# Substitutions in a minibinder against N5-carboxyaminoimidazole ribonucleotide mutase

Target sequence: MGSRSDWPHLRPAQSYLRRQNIPTEVRVVSAHRTPLRLLGYARSARKRGLRILIAGAGGAAHLPGMAAALTPLPVLGVPIPGKALRGLDALLSIAQMPAGIPVATFPIGRKGALAAARFAASLLKNLP

Starting binder: MKFNLNVVVEHEGKLYMIVFLNGKLVSSSKLPPELIEKIKAALEEKAKSLPKGEEIYPPLTIKFDGKEYRVFAHVERVD

The predicted pose of the binder on its target:
């Protein structure tokens, strides 16, 4: 997630995955403030044994797209609602990634976080 | 009807992603365009029997050009 304030919207994803006995980790990584941390996290994720990234971000939500450019892992993007546009700005930022760098784009907020977690679980359950 | 599709395709252990928003392809991994359209058609046909809302489908198998692809989809009906 791009900011700690995103956590209330993303928490349902971890809760769901834990109920499915799927190991999870949660990190705060700002694409704008900590670009080197994002680079290191995304590039090492597959080697560390991570299978899927769920990336939540609000505002001009660059985190999911930047992560997707840096890892071969599937990136599941969750737009986080802000006050002015209620998450529409984040949704458009995720959806407007270049055609060669796909980011799955889920519903805004907690609904999207849960849907992303359910999809991640389906992938892990059915992939070797 | 129009759908948002978040799609992961598996072939020989490799994963590819396809994203449709409001019925339009917005991004994909490098895949044959004909395969992308076949996948879209299969998923949308299956989704026509669903009420408004979203669904995560069990994996589908799609044959294309002599190969088998497993297709995982999150589908949301937007109209």
């Amino acid at each position: 997630m791009g900011s700690r304030s995103d956590w209330p919207h993303l928490r349902p994803a971890q809760s769901y995955l834990r109920r499915q006995n799927i190991p999870t980790e949660v990190r705060v990584v700002s694409a704008h403030r900590t670009p080197l941390r994002l680079l290191g996290y995304a590039r090492s994720a597959r080697k560390r044994g991570l299978r899927i990234l769920i990336a939540g971000a609000g505002g001009a939500a660059h985190l999911p797209g930047m992560a997707a450019a840096l890892t071969p892992l599937p990136v599941l993007g969750v737009p986080i609602p802000g006050k002015a546009l209620r998450g529409l700005d984040a949704l458009l930022s995720i959806a407007q990634m270049p055609a060669g760098i796909p980011v799955a784009t889920f519903p805004i907020g907690r609904k999207g976080a849960l849907a992303a977690a359910r999809f991640a679980a389906s992938l892990l359950k059915n992939l070797p | 009807m129009k759908f948002n599709l978040n799609v992961v395709v598996e072939h020989e252990g490799k994963l590819y992603m396809i994203v449709f928003l409001n019925g339009k392809l917005v991004s994909s991994s490098k895949l044959p365009p004909e395969l992308i359209e076949k996948i879209k058609a299969a998923l949308e046909e299956k989704a026509k029997s669903l009420p408004k809302g979203e669904e995560i489908y069990p994996p589908l198998t799609i044959k294309f050009d002599g190969k088998e692809y497993r297709v995982f989809a999150h589908v949301e009906r937007v109209d």

All structures and effects on binding described here are computed predictions, and none has been measured.

## Design 1: Val8Tyr

Binder Val8, on the first strand, rests against target Phe119 and Leu123. With tyrosine there, predicted affinity is far lower, so the starting sequence remains the baseline. The ring reaches target Pro74 and Leu76 and hydrogen-bonds to the Val75 backbone, but binder Met17 and Leu21 lose contacts. Its bulk probably displaces these neighbors.

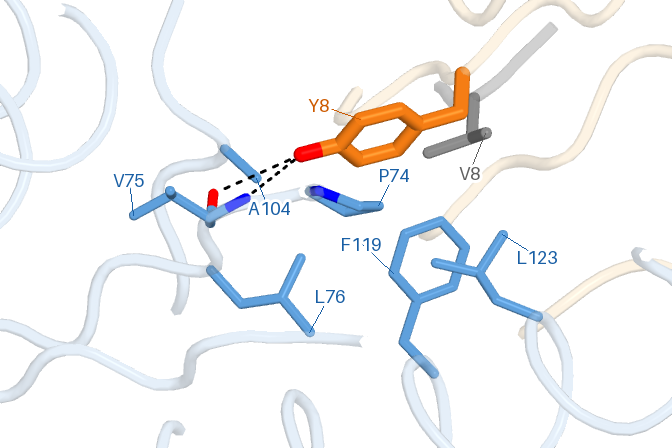
Val8Tyr, with the old side chain in gray, the new one in orange, and target residues including Pro74, Phe119 and Leu123 in blue. The close-ups each come from a single predicted structure, whose polar contacts are dashed; the text follows the consensus of the predictions, so the two can differ.

## Design 2: Ile56Glu + His74Met

Binder Ile56 lies against target Arg118 and Phe119, and binder His74 against target Phe106 and Phe119. The calculation strongly disfavors the pair. Methionine keeps both aromatic partners, while glutamate trades isoleucine's packing for a hydrogen bond to target Ser122. Lost nonpolar cover may be the cost, though neither substitution is tested alone.

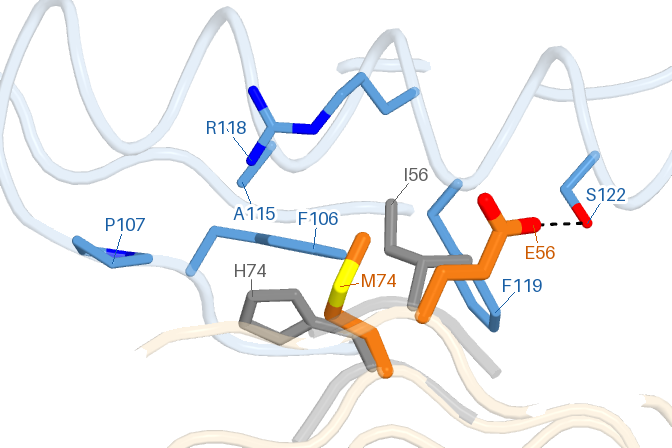
Ile56Glu + His74Met beside target Phe106, Arg118, Phe119 and Ser122.

## Design 3: Leu15Gly + Arg70Phe

Binder Leu15 contacts target Pro74 and Leu127, and binder Arg70 hydrogen-bonds to the backbone of target Asn126. This design is a much poorer predicted binder and cannot be placed reliably on the target. Glycine removes a hydrophobic side chain and tends to destabilize strands, while the phenylalanine ring cannot donate arginine's hydrogen bond. Either could be responsible.

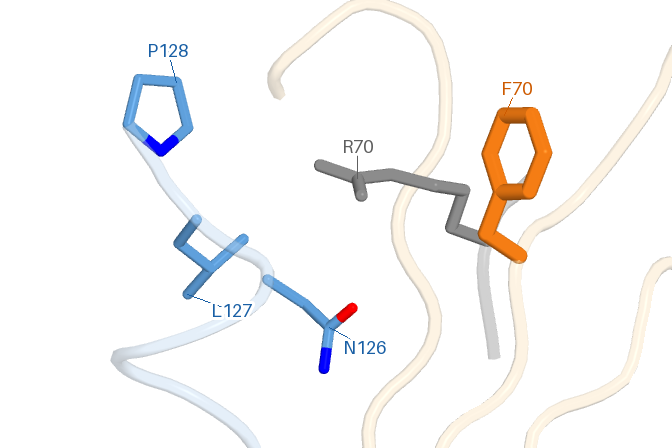
Arg70Phe near target Asn126, Leu127 and Pro128.

## Design 4: Val8Ile + Ser28Asn

Binder Val8 meets target Phe119 and Leu123, while binder Ser28 shares a backbone hydrogen bond with target Ala99. Predicted affinity is about the same, and the baseline stays. Isoleucine adds target Pro74, and the backbone bond shifts to target Gly100. Position 8 seems to have room for one more carbon.

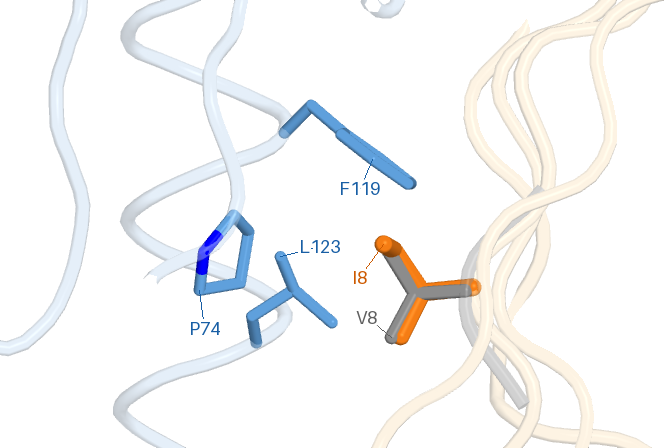
Val8Ile among target Pro74, Phe119 and Leu123.

## Design 5: Glu54Ser

On the binder's fourth strand, Glu54 only grazes target Pro107, Lys111 and Ala115. Serine is expected neither to help nor to hurt, and is not kept. It makes no lasting contact, and binder Glu55 replaces Ile56 against target Phe119, suggesting that this stretch can rearrange at little cost.

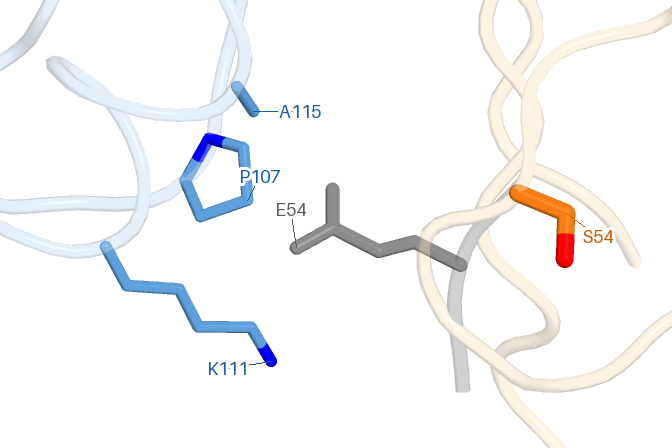
Glu54Ser near target Pro107, Lys111 and Ala115.

## Design 6: Ser28Thr

Binder Ser28, on the third strand, pairs its backbone with that of target Ala99. The calculation is indifferent to threonine, so serine stays. The bond moves to target Gly100, as with asparagine, and a main-chain interaction plausibly depends little on which of these side chains is present.

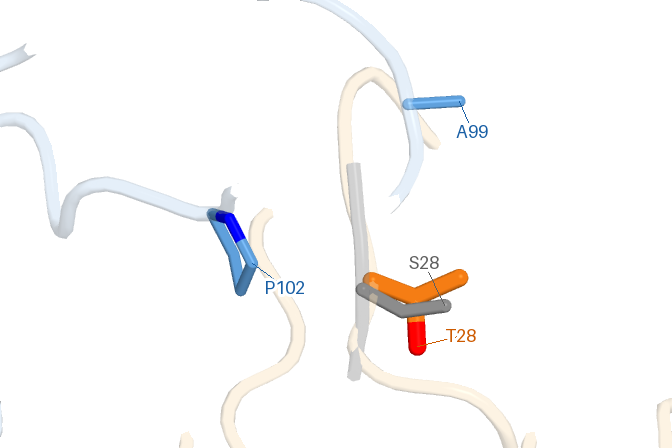
Ser28Thr beside target Ala99 and Pro102.

## Design 7: Ser29Thr + Phe72Ile

Binder Ser29, in a loop, brushes target Pro102. Binder Phe72, on the sixth strand, covers target Phe119, Leu123, Asn126 and Leu127. The design is predicted to bind more tightly and becomes the baseline. Both new residues keep the same partners, and binder Glu10 gains target Pro128. Isoleucine suits strands and may fit the target helix more snugly, but its contribution cannot be separated from threonine's.

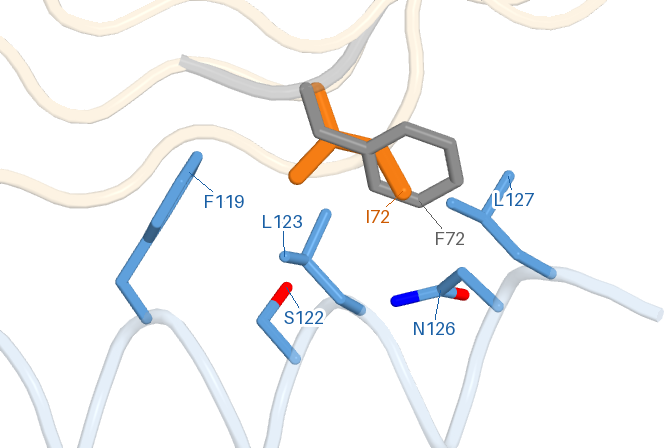
Phe72Ile against target Phe119, Leu123, Asn126 and Leu127.

## Design 8: Met17Ile + Ala73Leu

From the second strand, binder Met17 spans target Pro74, Pro102, Val103 and Ala104, while binder Ala73 hardly reaches target Phe119. Together the substitutions are expected to hurt badly. Isoleucine keeps only the prolines, leucine adds nothing, and binder Ser27 and Ser28 release target Ala99. A shorter, branched side chain probably lacks methionine's reach.

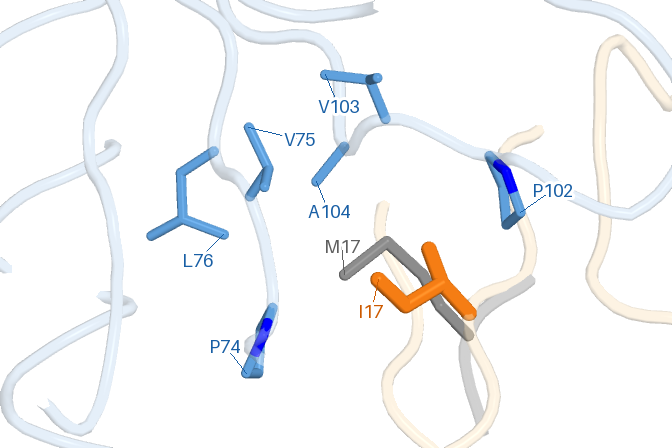
Met17Ile with target Pro74, Pro102, Val103 and Ala104.

## Design 9: Glu76Met

Binder Glu76, on the sixth strand, has only glancing contact with target Pro107 and Lys111. Methionine is favored by the calculation and joins the baseline. It settles against target Pro107, whose nonpolar ring likely suits it better than a carboxylate. Binder Tyr57 also takes over target Arg118 and Phe119 from binder Ile56 and hydrogen-bonds to the backbone of target Ala115, which may contribute. Binder Glu10 loses target Pro128.

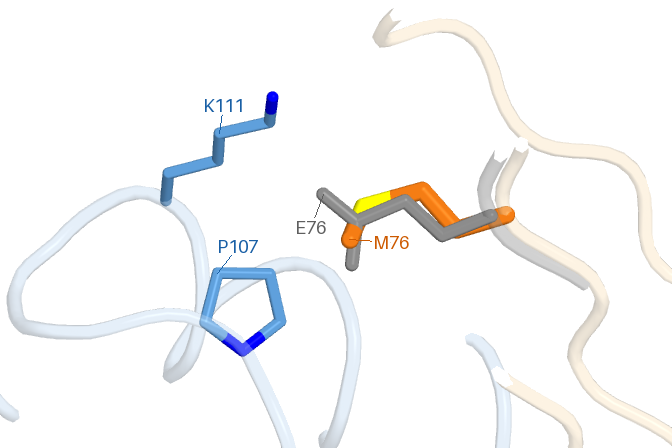
Glu76Met beside target Pro107 and Lys111.

## Design 10: Met17Leu + Val19Ala + Ser27Ala + Met76Leu

Binder Met17 bridges target Pro74 and Pro102 to Ala104, a stretch that binder Val19 skims. Binder Ser27 meets target Ala99 and Pro102, and binder Met76 meets target Pro107. Predicted affinity is much lower. Leu17 loses target Pro74, Ala27 loses target Ala99, and Ala19 and Leu76 make only faint contact. All four side chains are shorter, so several small losses may add up.

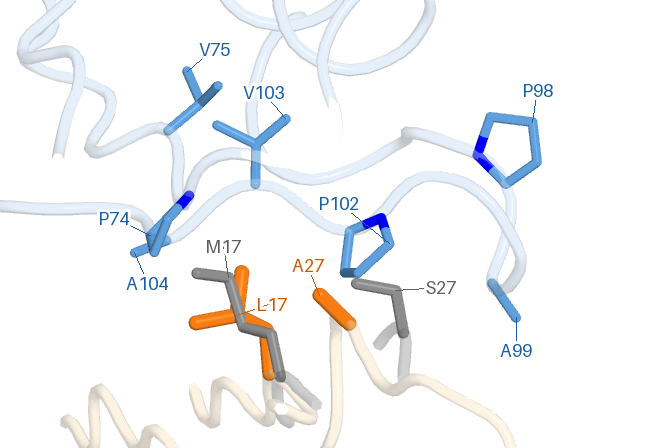
Met17Leu + Ser27Ala with target Pro74, Ala99, Pro102 and Ala104.

## Design 11: Glu10Tyr + Lys14Arg + Lys24Glu + Leu60Ile

Binder Glu10, on the first strand, touches target Leu127, whereas binder Lys14, Lys24 and Leu60 have no persistent target partner. The result is a better predicted binder, and all four substitutions are carried forward. Tyrosine covers target Leu127 and Pro128, while the others stay out of contact. A ring on this nonpolar patch is a plausible explanation, though no design isolates it.

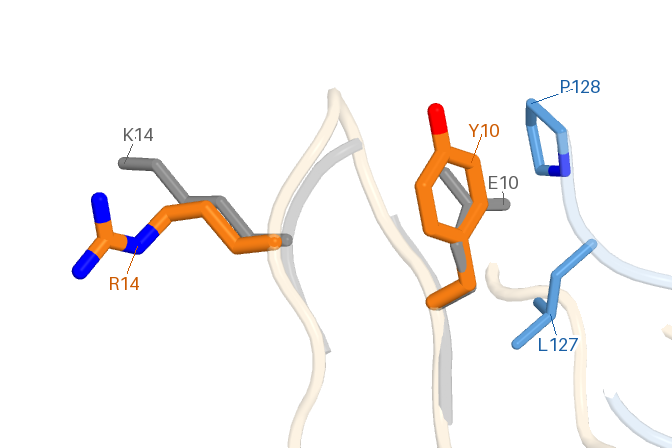
Glu10Tyr + Lys14Arg, shown with target Leu127 and Pro128.

## Design 12: Val8Tyr + Met17Gln + Leu21Ala + Ser28Gly

Binder Val8 sits on target Phe119 and Leu123, and binder Met17 on target Pro74 and Pro102 to Ala104. Binder Leu21 meets target Thr105, and binder Ser28 now just brushes target Gly100 and Pro102. This combination is predicted to bind far more weakly. Tyrosine adds target Pro74, but glutamine retains only Pro102, and alanine and glycine disengage. Crowding at position 8 may compound the loss of hydrophobic packing.

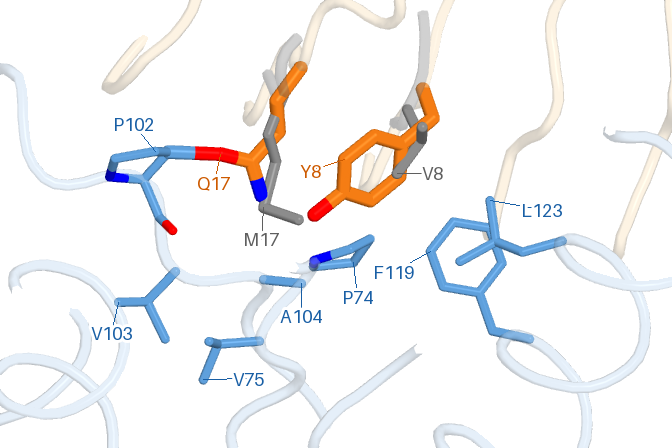
Val8Tyr + Met17Gln among target Pro74, Pro102, Phe119 and Leu123.

## Design 13: Val19Trp

Binder Val19 lies loosely over target Pro102 to Thr105. Tryptophan is heavily disfavored by the calculation. It reaches target Ile94, Ala95 and Thr105, but binder Met17 loses target Val103 and Ala104, and binder Leu21 loses target Thr105. As with Val8Tyr, a large ring appears to gain contacts at its neighbors' expense.

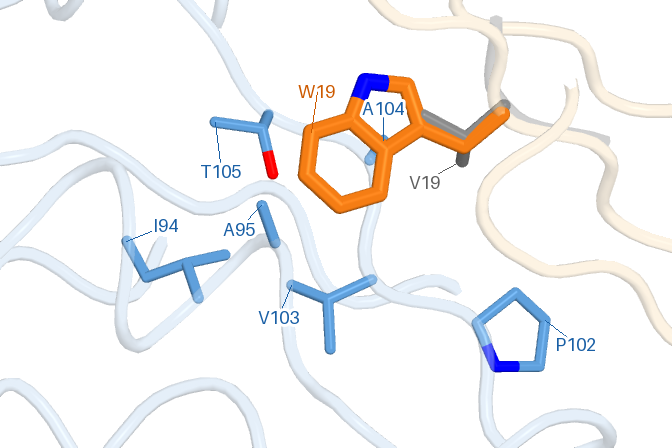
Val19Trp near target Ile94, Ala95, Ala104 and Thr105.

## Design 14: Ser28Glu + Thr29Ser + Glu55Ser + Ile72Met

Binder Ile72 now rests on target Ser122, Leu123, Asn126 and Leu127. The others make light contact, binder Ser28 and Thr29 around target Pro102 and binder Glu55 with target Ala115 and Arg118. The set is expected to hurt. Binder Glu28 bonds to the target Gly100 backbone, but Ser29 and Ser55 disengage, Met72 loses target Ser122, and binder Tyr57 loses its hydrogen bond. A looser hold on the target helix may outweigh the gain.

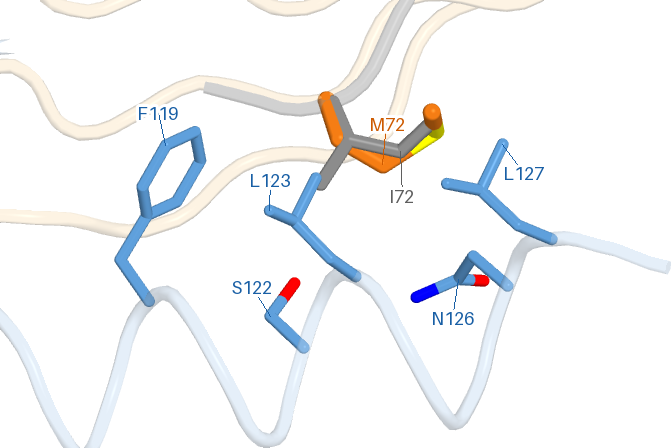
Ile72Met against target Ser122, Leu123, Asn126 and Leu127.

## Design 15: Leu21Val + Val26Ala + Gly53Pro + Ile72Ala

Binder Leu21 and Val26 contact target Thr105 and Ala95 respectively. Binder Gly53 grazes target Lys111, and binder Ile72 covers the helix end around target Leu123. Predicted affinity is lower. None of the new residues packs firmly, and binder Tyr57 loses target Ala115 and Arg118, although binder Ile56 returns to the helix. Trimming three hydrophobic side chains probably leaves the interface underfilled.

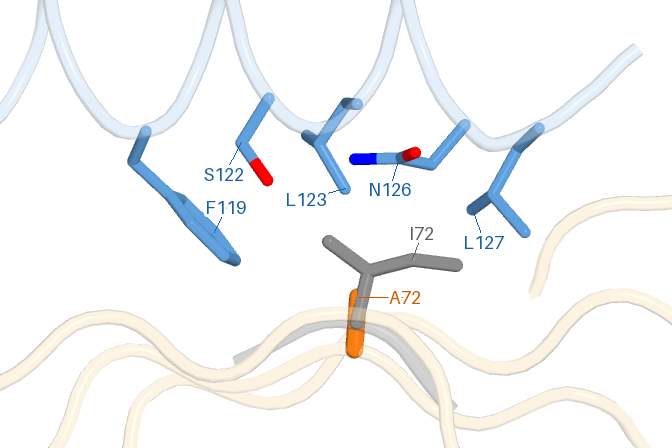
Ile72Ala with target Phe119, Leu123 and Leu127.

## Design 16: Asn6Gln + Met17Ile + Ile72Phe + Ala73Phe

Binder Asn6 hydrogen-bonds to the target Thr105 backbone and touches the flanking Ala104 and Phe106. Binder Met17 links target Pro74 to the Pro102 loop, binder Ile72 lies around target Leu123, and binder Ala73 skims target Phe119. The design is a far poorer predicted binder. No dependable complex emerges, so contacts cannot explain the result. Met17Ile also appears in design 8, and the longer glutamine might misplace the hydrogen bond.

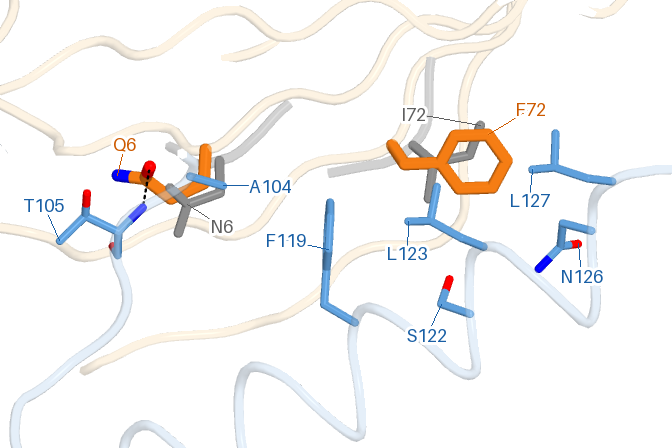
Asn6Gln + Ile72Phe with target Ala104, Thr105, Leu123 and Leu127.

## Design 17: Val8Thr + Arg70Trp

Binder Val8 faces target Phe119 and Leu123, and binder Arg70 bonds to the target Asn126 backbone. The pair is predicted to bind much more weakly, and its placement is uncertain. Threonine may put a hydroxyl in a nonpolar site, and tryptophan may forfeit the hydrogen bond, but their effects cannot be separated.

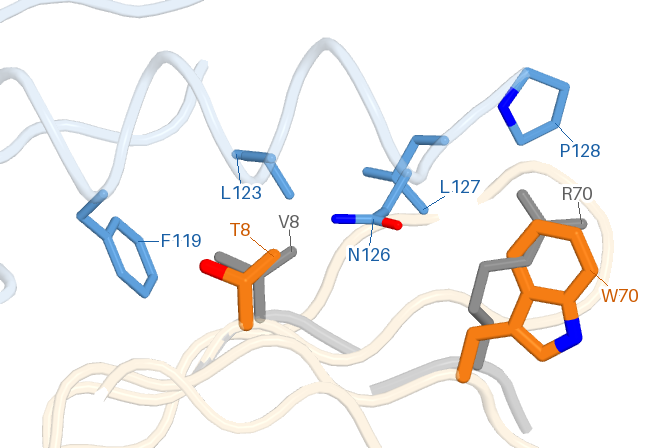
Val8Thr + Arg70Trp with target Phe119, Leu123 and Asn126.

## Ser29Thr + Phe72Ile + Glu76Met + Glu10Tyr + Lys14Arg + Lys24Glu + Leu60Ile

Design 11, which carries these substitutions, is the best overall, with a confidently modelled interface and far higher predicted affinity than the start.

Final binder: MKFNLNVVVYHEGRLYMIVFLNGELVSSTKLPPELIEKIKAALEEKAKSLPKGEEIYPPITIKFDGKEYRVIAHVMRVD

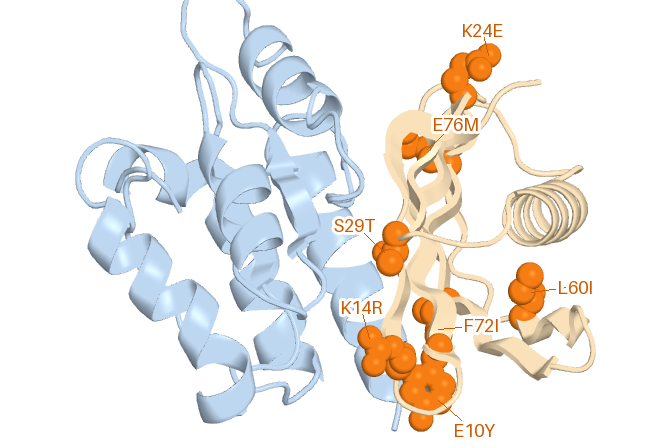
The final complex, with the target in pale blue, the binder in pale orange, and side chains that differ from the start as orange spheres.

The predictions favor a largely nonpolar sheet face with closely fitted side chains. At its center, they prefer valine or isoleucine at binder position 8 against target Phe119 and Leu123, and a long, flexible methionine at 17 joining target Pro74 to the Pro102 loop. Binder Met76 on target Pro107 is the only gain shown by a single substitution. Binder Ile72 on the target helix and Tyr10 on target Leu127 and Pro128 are favored as parts of combinations.

The best design also keeps packing from binder Leu15, Leu21, Val26 and His74, and hydrogen bonds from binder Asn6, Tyr57 and Arg70 to the backbones of target Thr105, Ala115 and Asn126 respectively. Modest polar swaps at binder positions 28 and 54 appear neutral.

The calculation disfavors large rings at binder positions 8 and 19, even when they add contacts. It also disfavors combinations that replace Met17, shrink hydrophobic contact residues or put an aromatic ring at position 70, although the share of each substitution remains uncertain.